# A nanobody against the strand face of a nickel transport protein

A tyrosine stood out on the strands of the nickel transport protein from Kryptobacter tengchongensis, offering a binder both a ring to lean on and a hydroxyl for hydrogen bonding. Hydrophobic and charged side chains shared the surface with it.

Target sequence: MRVKFKKVLNQRLEIILFKNPFSLKIGDEVEAQVLFEGKPLVNKTVMLYSLVQGKVFEQDVKTDKNGVAKFKINNSGFHLIRLVHLRRCEKCSDADWESFWASFSFEIQQR

Starting nanobody sequence: QVQLQESGGGLVQAGGSLRLSCAASGTDISDNFNGWYRQAPGKEREFVATITFFDRTYYADSVKGRFTISRDNAKNTVYLQMNSLKPEDTAVYYCAVYVLRRTETGSSANYWGQGTQVTVSS

In silico complex, binder last:
Amino acid sequence: MRVKFKKVLNQRLEIILFKNPFSLKIGDEVEAQVLFEGKPLVNKTVMLYSLVQGKVFEQDVKTDKNGVAKFKINNSGFHLIRLVHLRRCEKCSDADWESFWASFSFEIQQR
Amino acid sequence: QVQLQESGGGLVQAGGSLRLSCAASGTDISDNFNGWYRQAPGKEREFVATITFFDRTYYADSVKGRFTISRDNAKNTVYLQMNSLKPEDTAVYYCAVYVLRRTETGSSANYWGQGTQVTVSS
């Protein structure tokens, strides 16, 4: 029997920025806290994607004891913080695992 | 397996318009970065346009104001509307999809179509 996954569409996985992303600039560090059902996810890989002239760059960072991931801002333009969290679902009739997805996008202005 | 199929290329007079389509299968375009690139004979492939999450768009300077990238998530299709075409736009146009990681241990991947020829006569 294959292991089966399903994507959960409610927002039990959250990304919270401590600062207004419109105030960030190249060279800044952005801090994002990840909560699952209100609790910090510790030692969890979070990705920052950014886009420069059609090329995609990726940073992977693990969350600390408070669920916080810290990313360097290396370029202007589109940025996306993203993660997936998997949880075993013993009570699901249609899957063995639930997947929870969170994304947060922001724009870094030139200058 | 991700597959991309471009269509809508052809021969058009300068000043004319074309609409390219990129039908995707094997991935949901709403969860990916989608883009158009082109390669003219004897030149390197160059960026044309990208549409990101939440429908933010970015264009090469050479096409700004003339080209519009869009997508229809229900049809899993990305479009490039090309207006005011110039002979310098003559190229093979490729759609590309950057599929983001689906798991902590997986990897992101970039996928390309086979291309569609656009020829703009003077």
């Amino acid at each position: 029997m294959r292991v089966k996954f399903k994507k959960v569409l409610n927002q039990r996985l959250e990304i919270i920025l401590f600062k207004n992303p419109f105030s960030l600039k190249i060279g800044d560090e952005v801090e994002a806290q990840v909560l699952f059902e209100g609790k910090p996810l510790v030692n969890k890989t979070v990705m920052l994607y950014s886009l420069v002239q059609g090329k995609v760059f990726e940073q992977d960072v693990k969350t600390d004891k408070n669920g916080v991931a810290k990313f360097k801002i290396n370029n202007s333009g589109f940025h996306l913080i993203r993660l997936v969290h998997l949880r075993r679902c013993e009570k699901c009739s249609d899957a063995d695992w639930e997947s929870f997805w969170a994304s947060f996008s922001f724009e870094i202005q030139q200058r | 397996q991700v597959q991309l199929q471009e269509s809508g290329g052809g021969l058009v007079q300068a000043g004319g318009s074309l609409r390219l389509s990129c039908a995707a299968s094997g991935t949901d375009i709403s969860d990916n970065f989608n883009g158009w690139y082109r390669q003219a004979p004897g030149k390197e492939r160059e960026f044309v346009a990208t549409i990101t999450f939440f429908d933010r768009t970015y264009y090469a300077d050479s096409v700004k104001g003339r080209f519009t990238i869009s997508r229809d998530n229900a049809k899993n299709t990305v479009y490039l509307q090309m207006n005011s075409l110039k002979p310098e736009d003559t190229a093979v146009y490729y759609c590309a999809v950057y599929v983001l990681r689906r798991t902590e241990t997986g990897s992101s991947a970039n996928y390309w179509g086979q291309g569609t020829q656009v020829t703009v006569s003077s």

That tyrosine, target Y49, met binder F33 of CDR1 and Y98 and L100 of CDR3, while CDR2 covered target L51, F78 and L80. Numbering runs sequentially along each chain and follows no antibody scheme. All structures and changes in binding described here were computed, and none was measured. Each step was compared with the incumbent, the best design up to that point.

## 1. Y to K at position 98

With Y swapped to K at position 98, the predicted affinity declined. The CDR3 tyrosine had rested against target Y49 and V56, whereas lysine reached only V56. Binder S108 also lost its hydrogen bond to target E58. A flexible, charged chain was probably a poor substitute for a flat ring, and the starting design remained the incumbent.

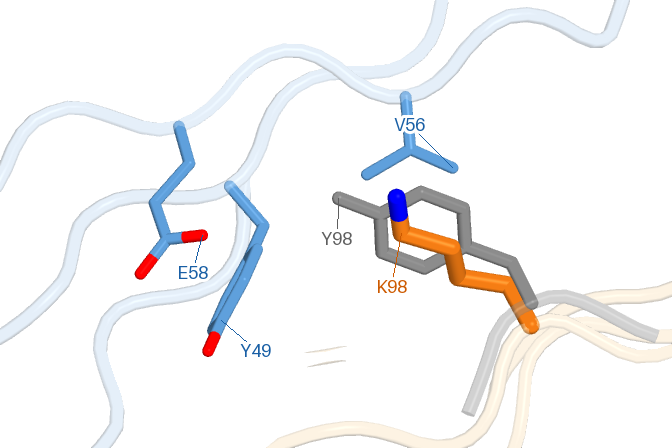
Y to K at position 98, with the old side chain gray, the new one orange, and target Y49, V56 and E58 blue. Dashes in these pictures mark polar contacts in a single prediction; the discussion ignores those that don't recur across predictions.

## 2. T to V at position 52

Set against the incumbent, T to V at position 52 was predicted to be better, and it was carried forward. Both residues at this CDR2 position touched target F78. Valine has nearly the shape of threonine, with a methyl in place of the hydroxyl, which plausibly suited an aromatic neighbour. Farther away, binder E104 gained a salt bridge to target K62.

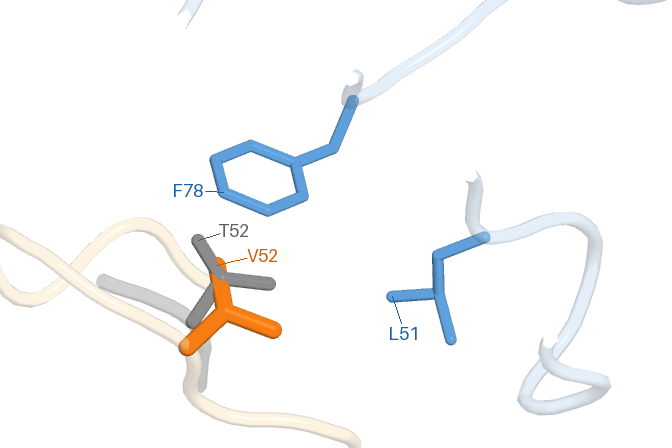
T to V at position 52, beside target L51 and F78.

## 3. Swaps at positions 101, 103, 107 and 110

The CDR3 variant combining R to P at position 101, T to I at 103, S to R at 107 and N to W at 110 was predicted to bind more tightly than the incumbent, and replaced it.

Binder R101 had touched target M47, paired with D60 and made a backbone hydrogen bond to Y49. Proline exchanged these for a backbone bond to target R82. Binder W110 newly met target V56, I103 grazed target V84 and L86, and R107 found no lasting partner. Binder D31 also settled against target W101. A stiffer loop and added hydrophobic contact may have helped, but no swap could be credited alone.

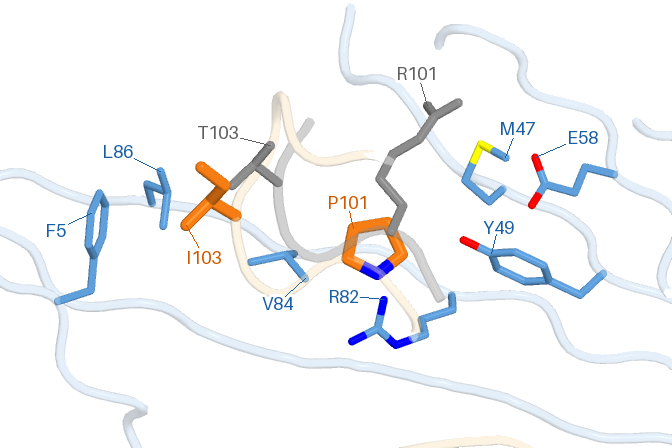
R to P at position 101 and T to I at 103, among target residues including M47, Y49, R82, V84 and L86.

## 4. Swaps at positions 28, 54, 98 and 103

Together, D to S at position 28, F to G at 54, Y to F at 98 and I to S at 103 were affinity-neutral in the modelled complex, and were not kept. Binder F98 still lay against target Y49 and V56, though the hydrogen bond to E58 was gone. The other positions had engaged the target lightly or not at all, so there was perhaps little to lose.

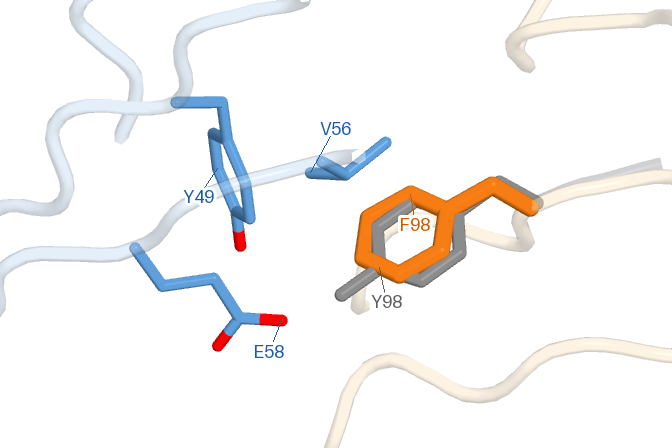
Y to F at position 98, with target Y49, V56 and E58.

## 5. F to Q at position 53

After a swap of F to Q at position 53, the binder was expected to hold the target about as strongly, and the incumbent stayed. The CDR2 ring had pressed on target L80, while glutamine only brushed F78 and L80. That ring contact apparently contributed little.

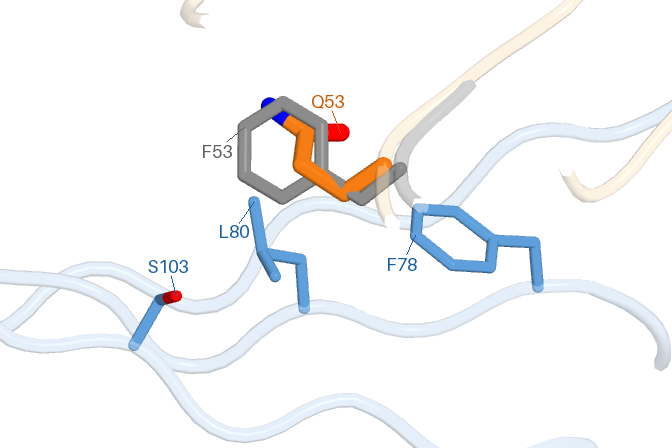
F to Q at position 53, near target F78, L80 and S103.

## 6. G to E at position 106

For the variant with G to E at position 106, the computed affinity improved, making it the incumbent. Neither residue kept any contact with the target, so direct interactions did not explain the gain. Nearby in CDR3, however, binder R102 acquired packing against target F5 and backbone hydrogen bonds to S99 and W101. Replacing a flexible glycine may have favored a loop shape that allowed them.

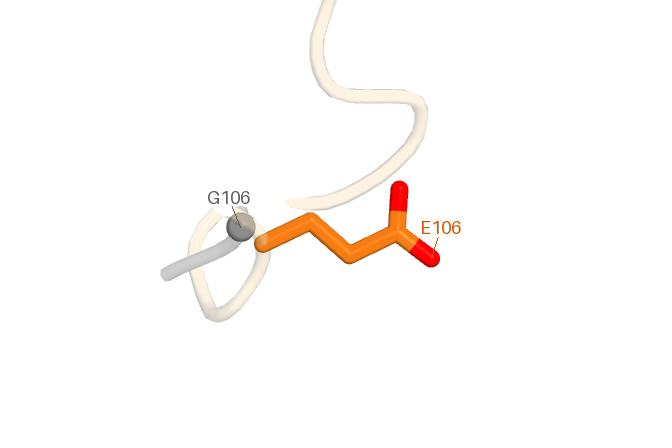
G to E at position 106, with no target residue close enough to be drawn.

## 7. L to H at position 100

Compared with the incumbent, L to H at position 100 came out far worse in predicted binding. Leucine had nestled against target Y49 and R82, and histidine kept both contacts and added hydrogen bonds to each. Yet binder P101 lost its backbone bond to target R82, and binder R102 let go of target F5 and S99, while binder D31 and F53 now engaged target R82. The polar ring seems to have rearranged the partners of that arginine at the expense of CDR3.

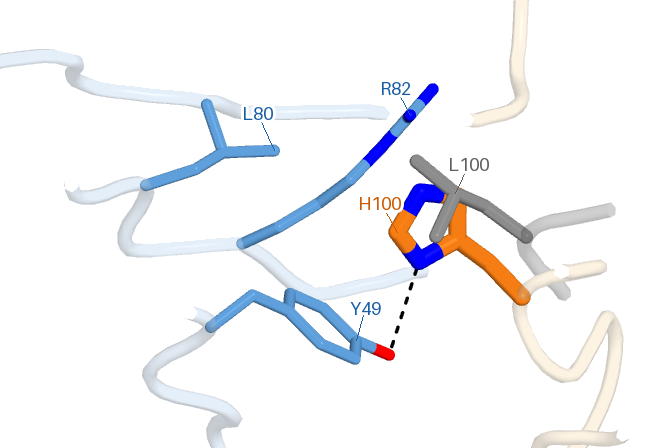
L to H at position 100, with target Y49, L80 and R82.

## 8. Swaps at positions 33, 58, 102 and 110

The variant carrying F to W at position 33, Y to R at 58, R to M at 102 and W to S at 110 was predicted to bind far less tightly than the incumbent. Binder W33 spread onto target S50 and L51, but R58 gave up packing on target L51 and F78 while forming a salt bridge with E107. Binder M102 retained only its packing on target W101, and S110 no longer reached target V56. The combined losses probably outweighed the gains, although the blame could not be apportioned.

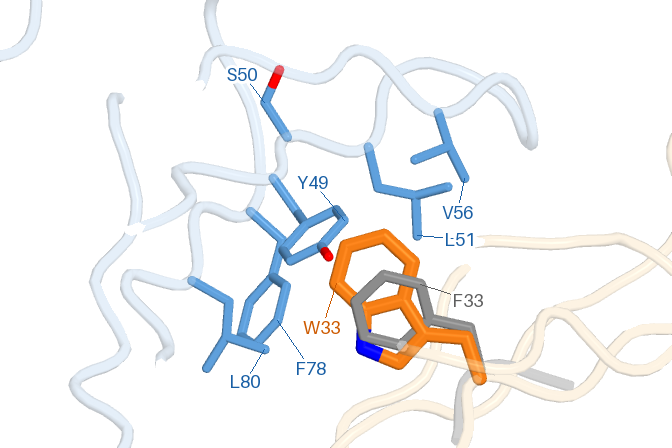
F to W at position 33, among target Y49, S50, L51, V56, F78 and L80.

## 9. R to Y at position 102

In the modelled complex, R to Y at position 102 was an affinity-reducing swap. Tyrosine preserved the packing on target W101 and the backbone bond to S99, but lost the contact with F5 and the backbone bond to W101. Binder E104 also slipped off target V84 and H85. The long, pliable arginine may have fitted here in a way that a rigid ring could not.

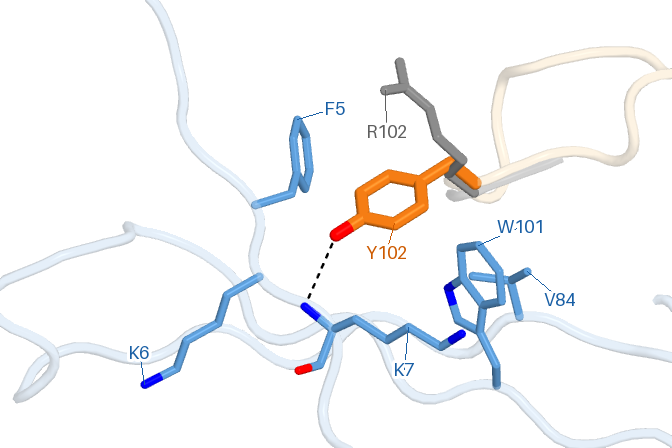
R to Y at position 102, near target F5, K6, K7, V84 and W101.

## 10. R to D at position 56

Given R to D at position 56, the nanobody was expected to bind about as strongly, so the incumbent stood. The swap removed a salt bridge from CDR2 to target E107 and formed nothing in its place. Ion pairs open to water often yield little net energy, which may explain why even a charge reversal was tolerated.

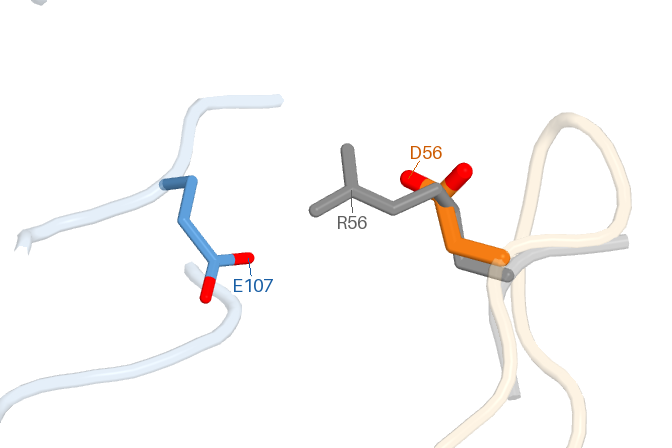
R to D at position 56, with target E107.

## 11. Y to F at position 98

With Y to F at position 98 made on its own, the predicted affinity held steady, and the incumbent was retained. Phenylalanine stayed against target Y49 and V56 and touched E58 without hydrogen bonding to it. Binder S108 lost its bond to target Y49. Read alongside step 1, this suggested that the ring mattered more than the hydroxyl.

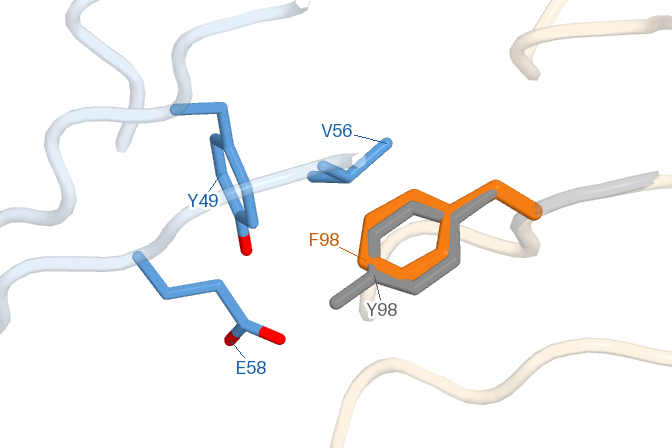
Y to F at position 98, beside target Y49, V56 and E58.

## 12. F to Q at position 54

Against the incumbent, F to Q at position 54 was computed to be roughly equivalent, and was not adopted. The phenylalanine had only skimmed target S105, and glutamine made no persistent contact. As with glycine in step 4, this CDR2 position seemed peripheral.

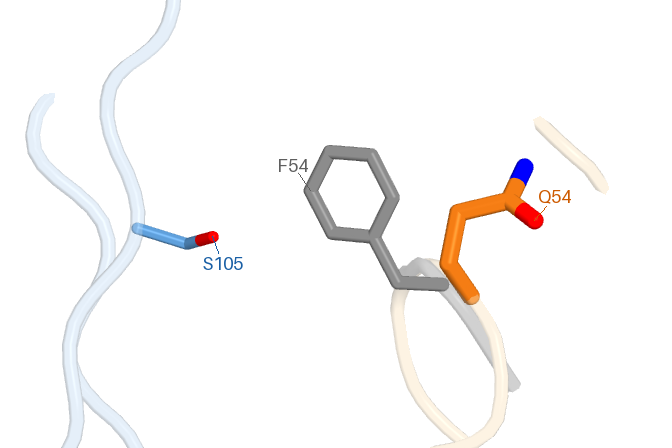
F to Q at position 54, near target S105.

## 13. F to Q at position 53

The swap of F to Q at position 53, now in a binder carrying E106, was predicted to bind about as tightly as the incumbent, which stayed. Packing on target L80 again gave way to glancing contact with F78 and L80, and binder Y58 gained packing on target E107. The tolerance seen in step 5 had survived the change in CDR3.

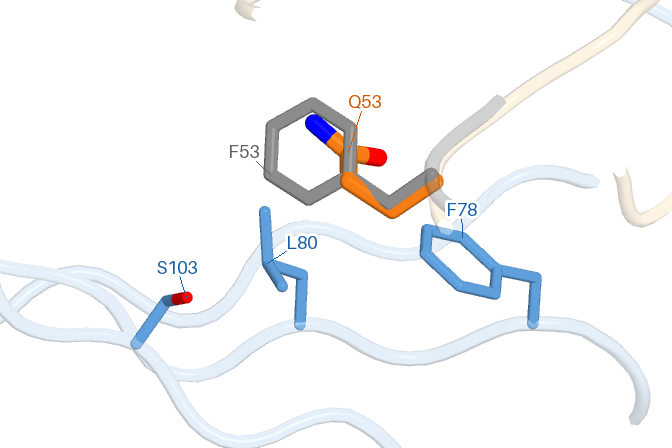
F to Q at position 53, with target F78, L80 and S103.

## 14. Y to R at position 98

For the bound nanobody, Y to R at position 98 was computed to reduce affinity. Arginine formed a salt bridge with target E58 and still touched V56 but, like lysine, abandoned Y49. Binder R102 also lost its contact with target F5 and its backbone bonds to S99 and W101. Complementary charge apparently could not replace the ring.

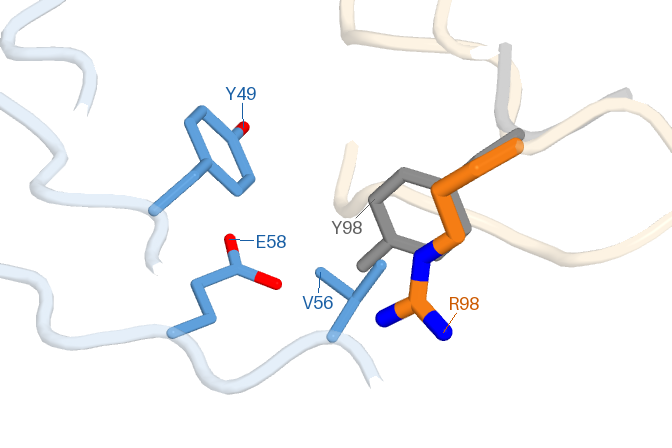
Y to R at position 98, with target Y49, V56 and E58.

## 15. Swaps at positions 53, 54, 58 and 104

Edited by F to V at position 53, F to R at 54, Y to F at 58 and E to K at 104, the nanobody was expected to bind less strongly. In CDR2, V53 and F58 maintained hydrophobic packing, though F58 could not hydrogen bond to target E107, and R54 had no partner. Binder E104 had paired with target K44, lain along V84, H85 and L86, and bonded to the L86 backbone; lysine did none of this. Repulsion from target K44 was a plausible cause, but that swap was not tested alone.

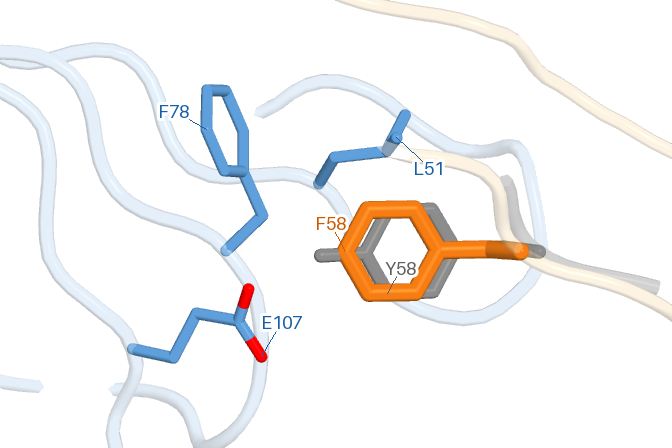
Y to F at position 58, beside target L51, F78 and E107.

## 16. P to W at position 101

For the variant with P to W at position 101, the predicted affinity fell steeply. Tryptophan kept the backbone bond to target R82, added one to Y49 and reached T45. Its neighbour, binder R102, nevertheless lost its packing on target F5 and its backbone bonds to S99 and W101. The added bulk, or the loss of proline's constraint, may have displaced this stretch of CDR3.

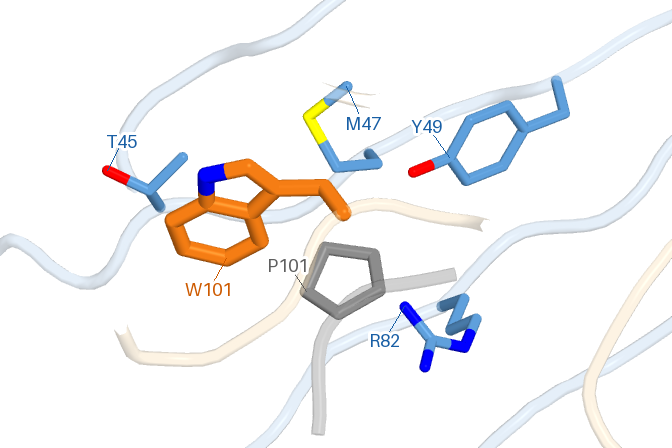
P to W at binder position 101, among target T45, M47, Y49 and R82.

## 17. Swaps at positions 50, 53, 100 and 108

Relative to the incumbent, the combination of T to M at position 50, F to M at 53, L to P at 100 and S to G at 108 was predicted to be worse. The methionines preserved contact with target L51 and L80, and M50 also reached target G54. Binder P100, however, lost target Y49, and G108 lacked serine's hydrogen bonds to target Y49 and E58. A looser hold on the tyrosine may have been responsible, though the swaps could not be separated.

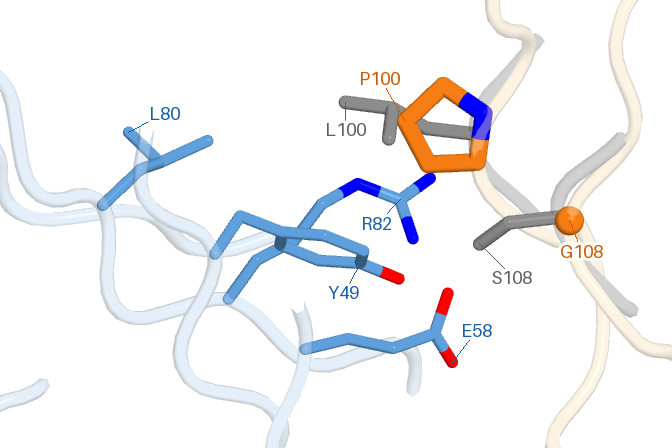
L to P at position 100 and S to G at 108, with target Y49, E58, L80 and R82.

## The resulting design

The best design was the incumbent established in step 6, which carried the swaps of steps 2, 3 and 6. It was predicted to bind far better than the starting nanobody, and its interface was modelled with confidence.

Final sequence: QVQLQESGGGLVQAGGSLRLSCAASGTDISDNFNGWYRQAPGKEREFVATIVFFDRTYYADSVKGRFTISRDNAKNTVYLQMNSLKPEDTAVYYCAVYVLPRIETERSAWYWGQGTQVTVSS

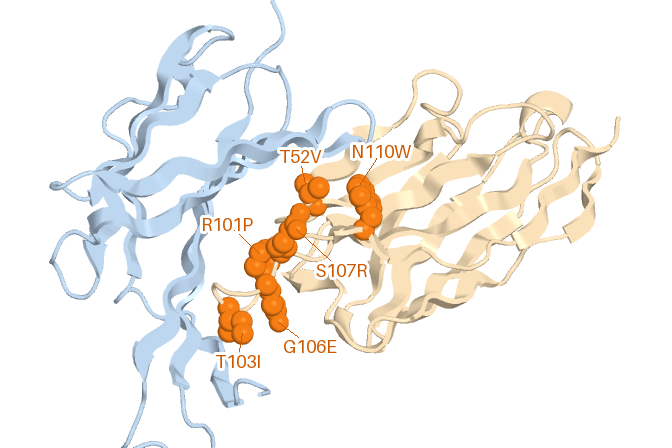
The whole final complex, with the target pale blue, the binder pale orange and the side chains that differ from the start as orange spheres.

## What this target wants from a binder

The predictions favored hydrophobic cover for target Y49, from an aromatic ring at binder position 98, either Y or F, and leucine at 100. Binder F33, V52 and Y58 extended that cover across target L51, F78 and L80, with valine preferred to threonine at 52.

They also favored a CDR3 whose backbone could bond to target R82, S99 and W101, with proline at binder position 101, arginine at 102 and, apparently acting indirectly, glutamate at 106. Binder I103, W110 and the E104 that faced target K44 belonged to this arrangement, although none was varied alone. Binder positions 53, 54 and 56 tolerated quite different side chains.

The predictions disfavored positive charge at binder position 98, histidine at 100, tryptophan at 101 and tyrosine at 102. A new hydrogen bond or salt bridge was generally a poor trade when it came with the loss of existing CDR3 contacts.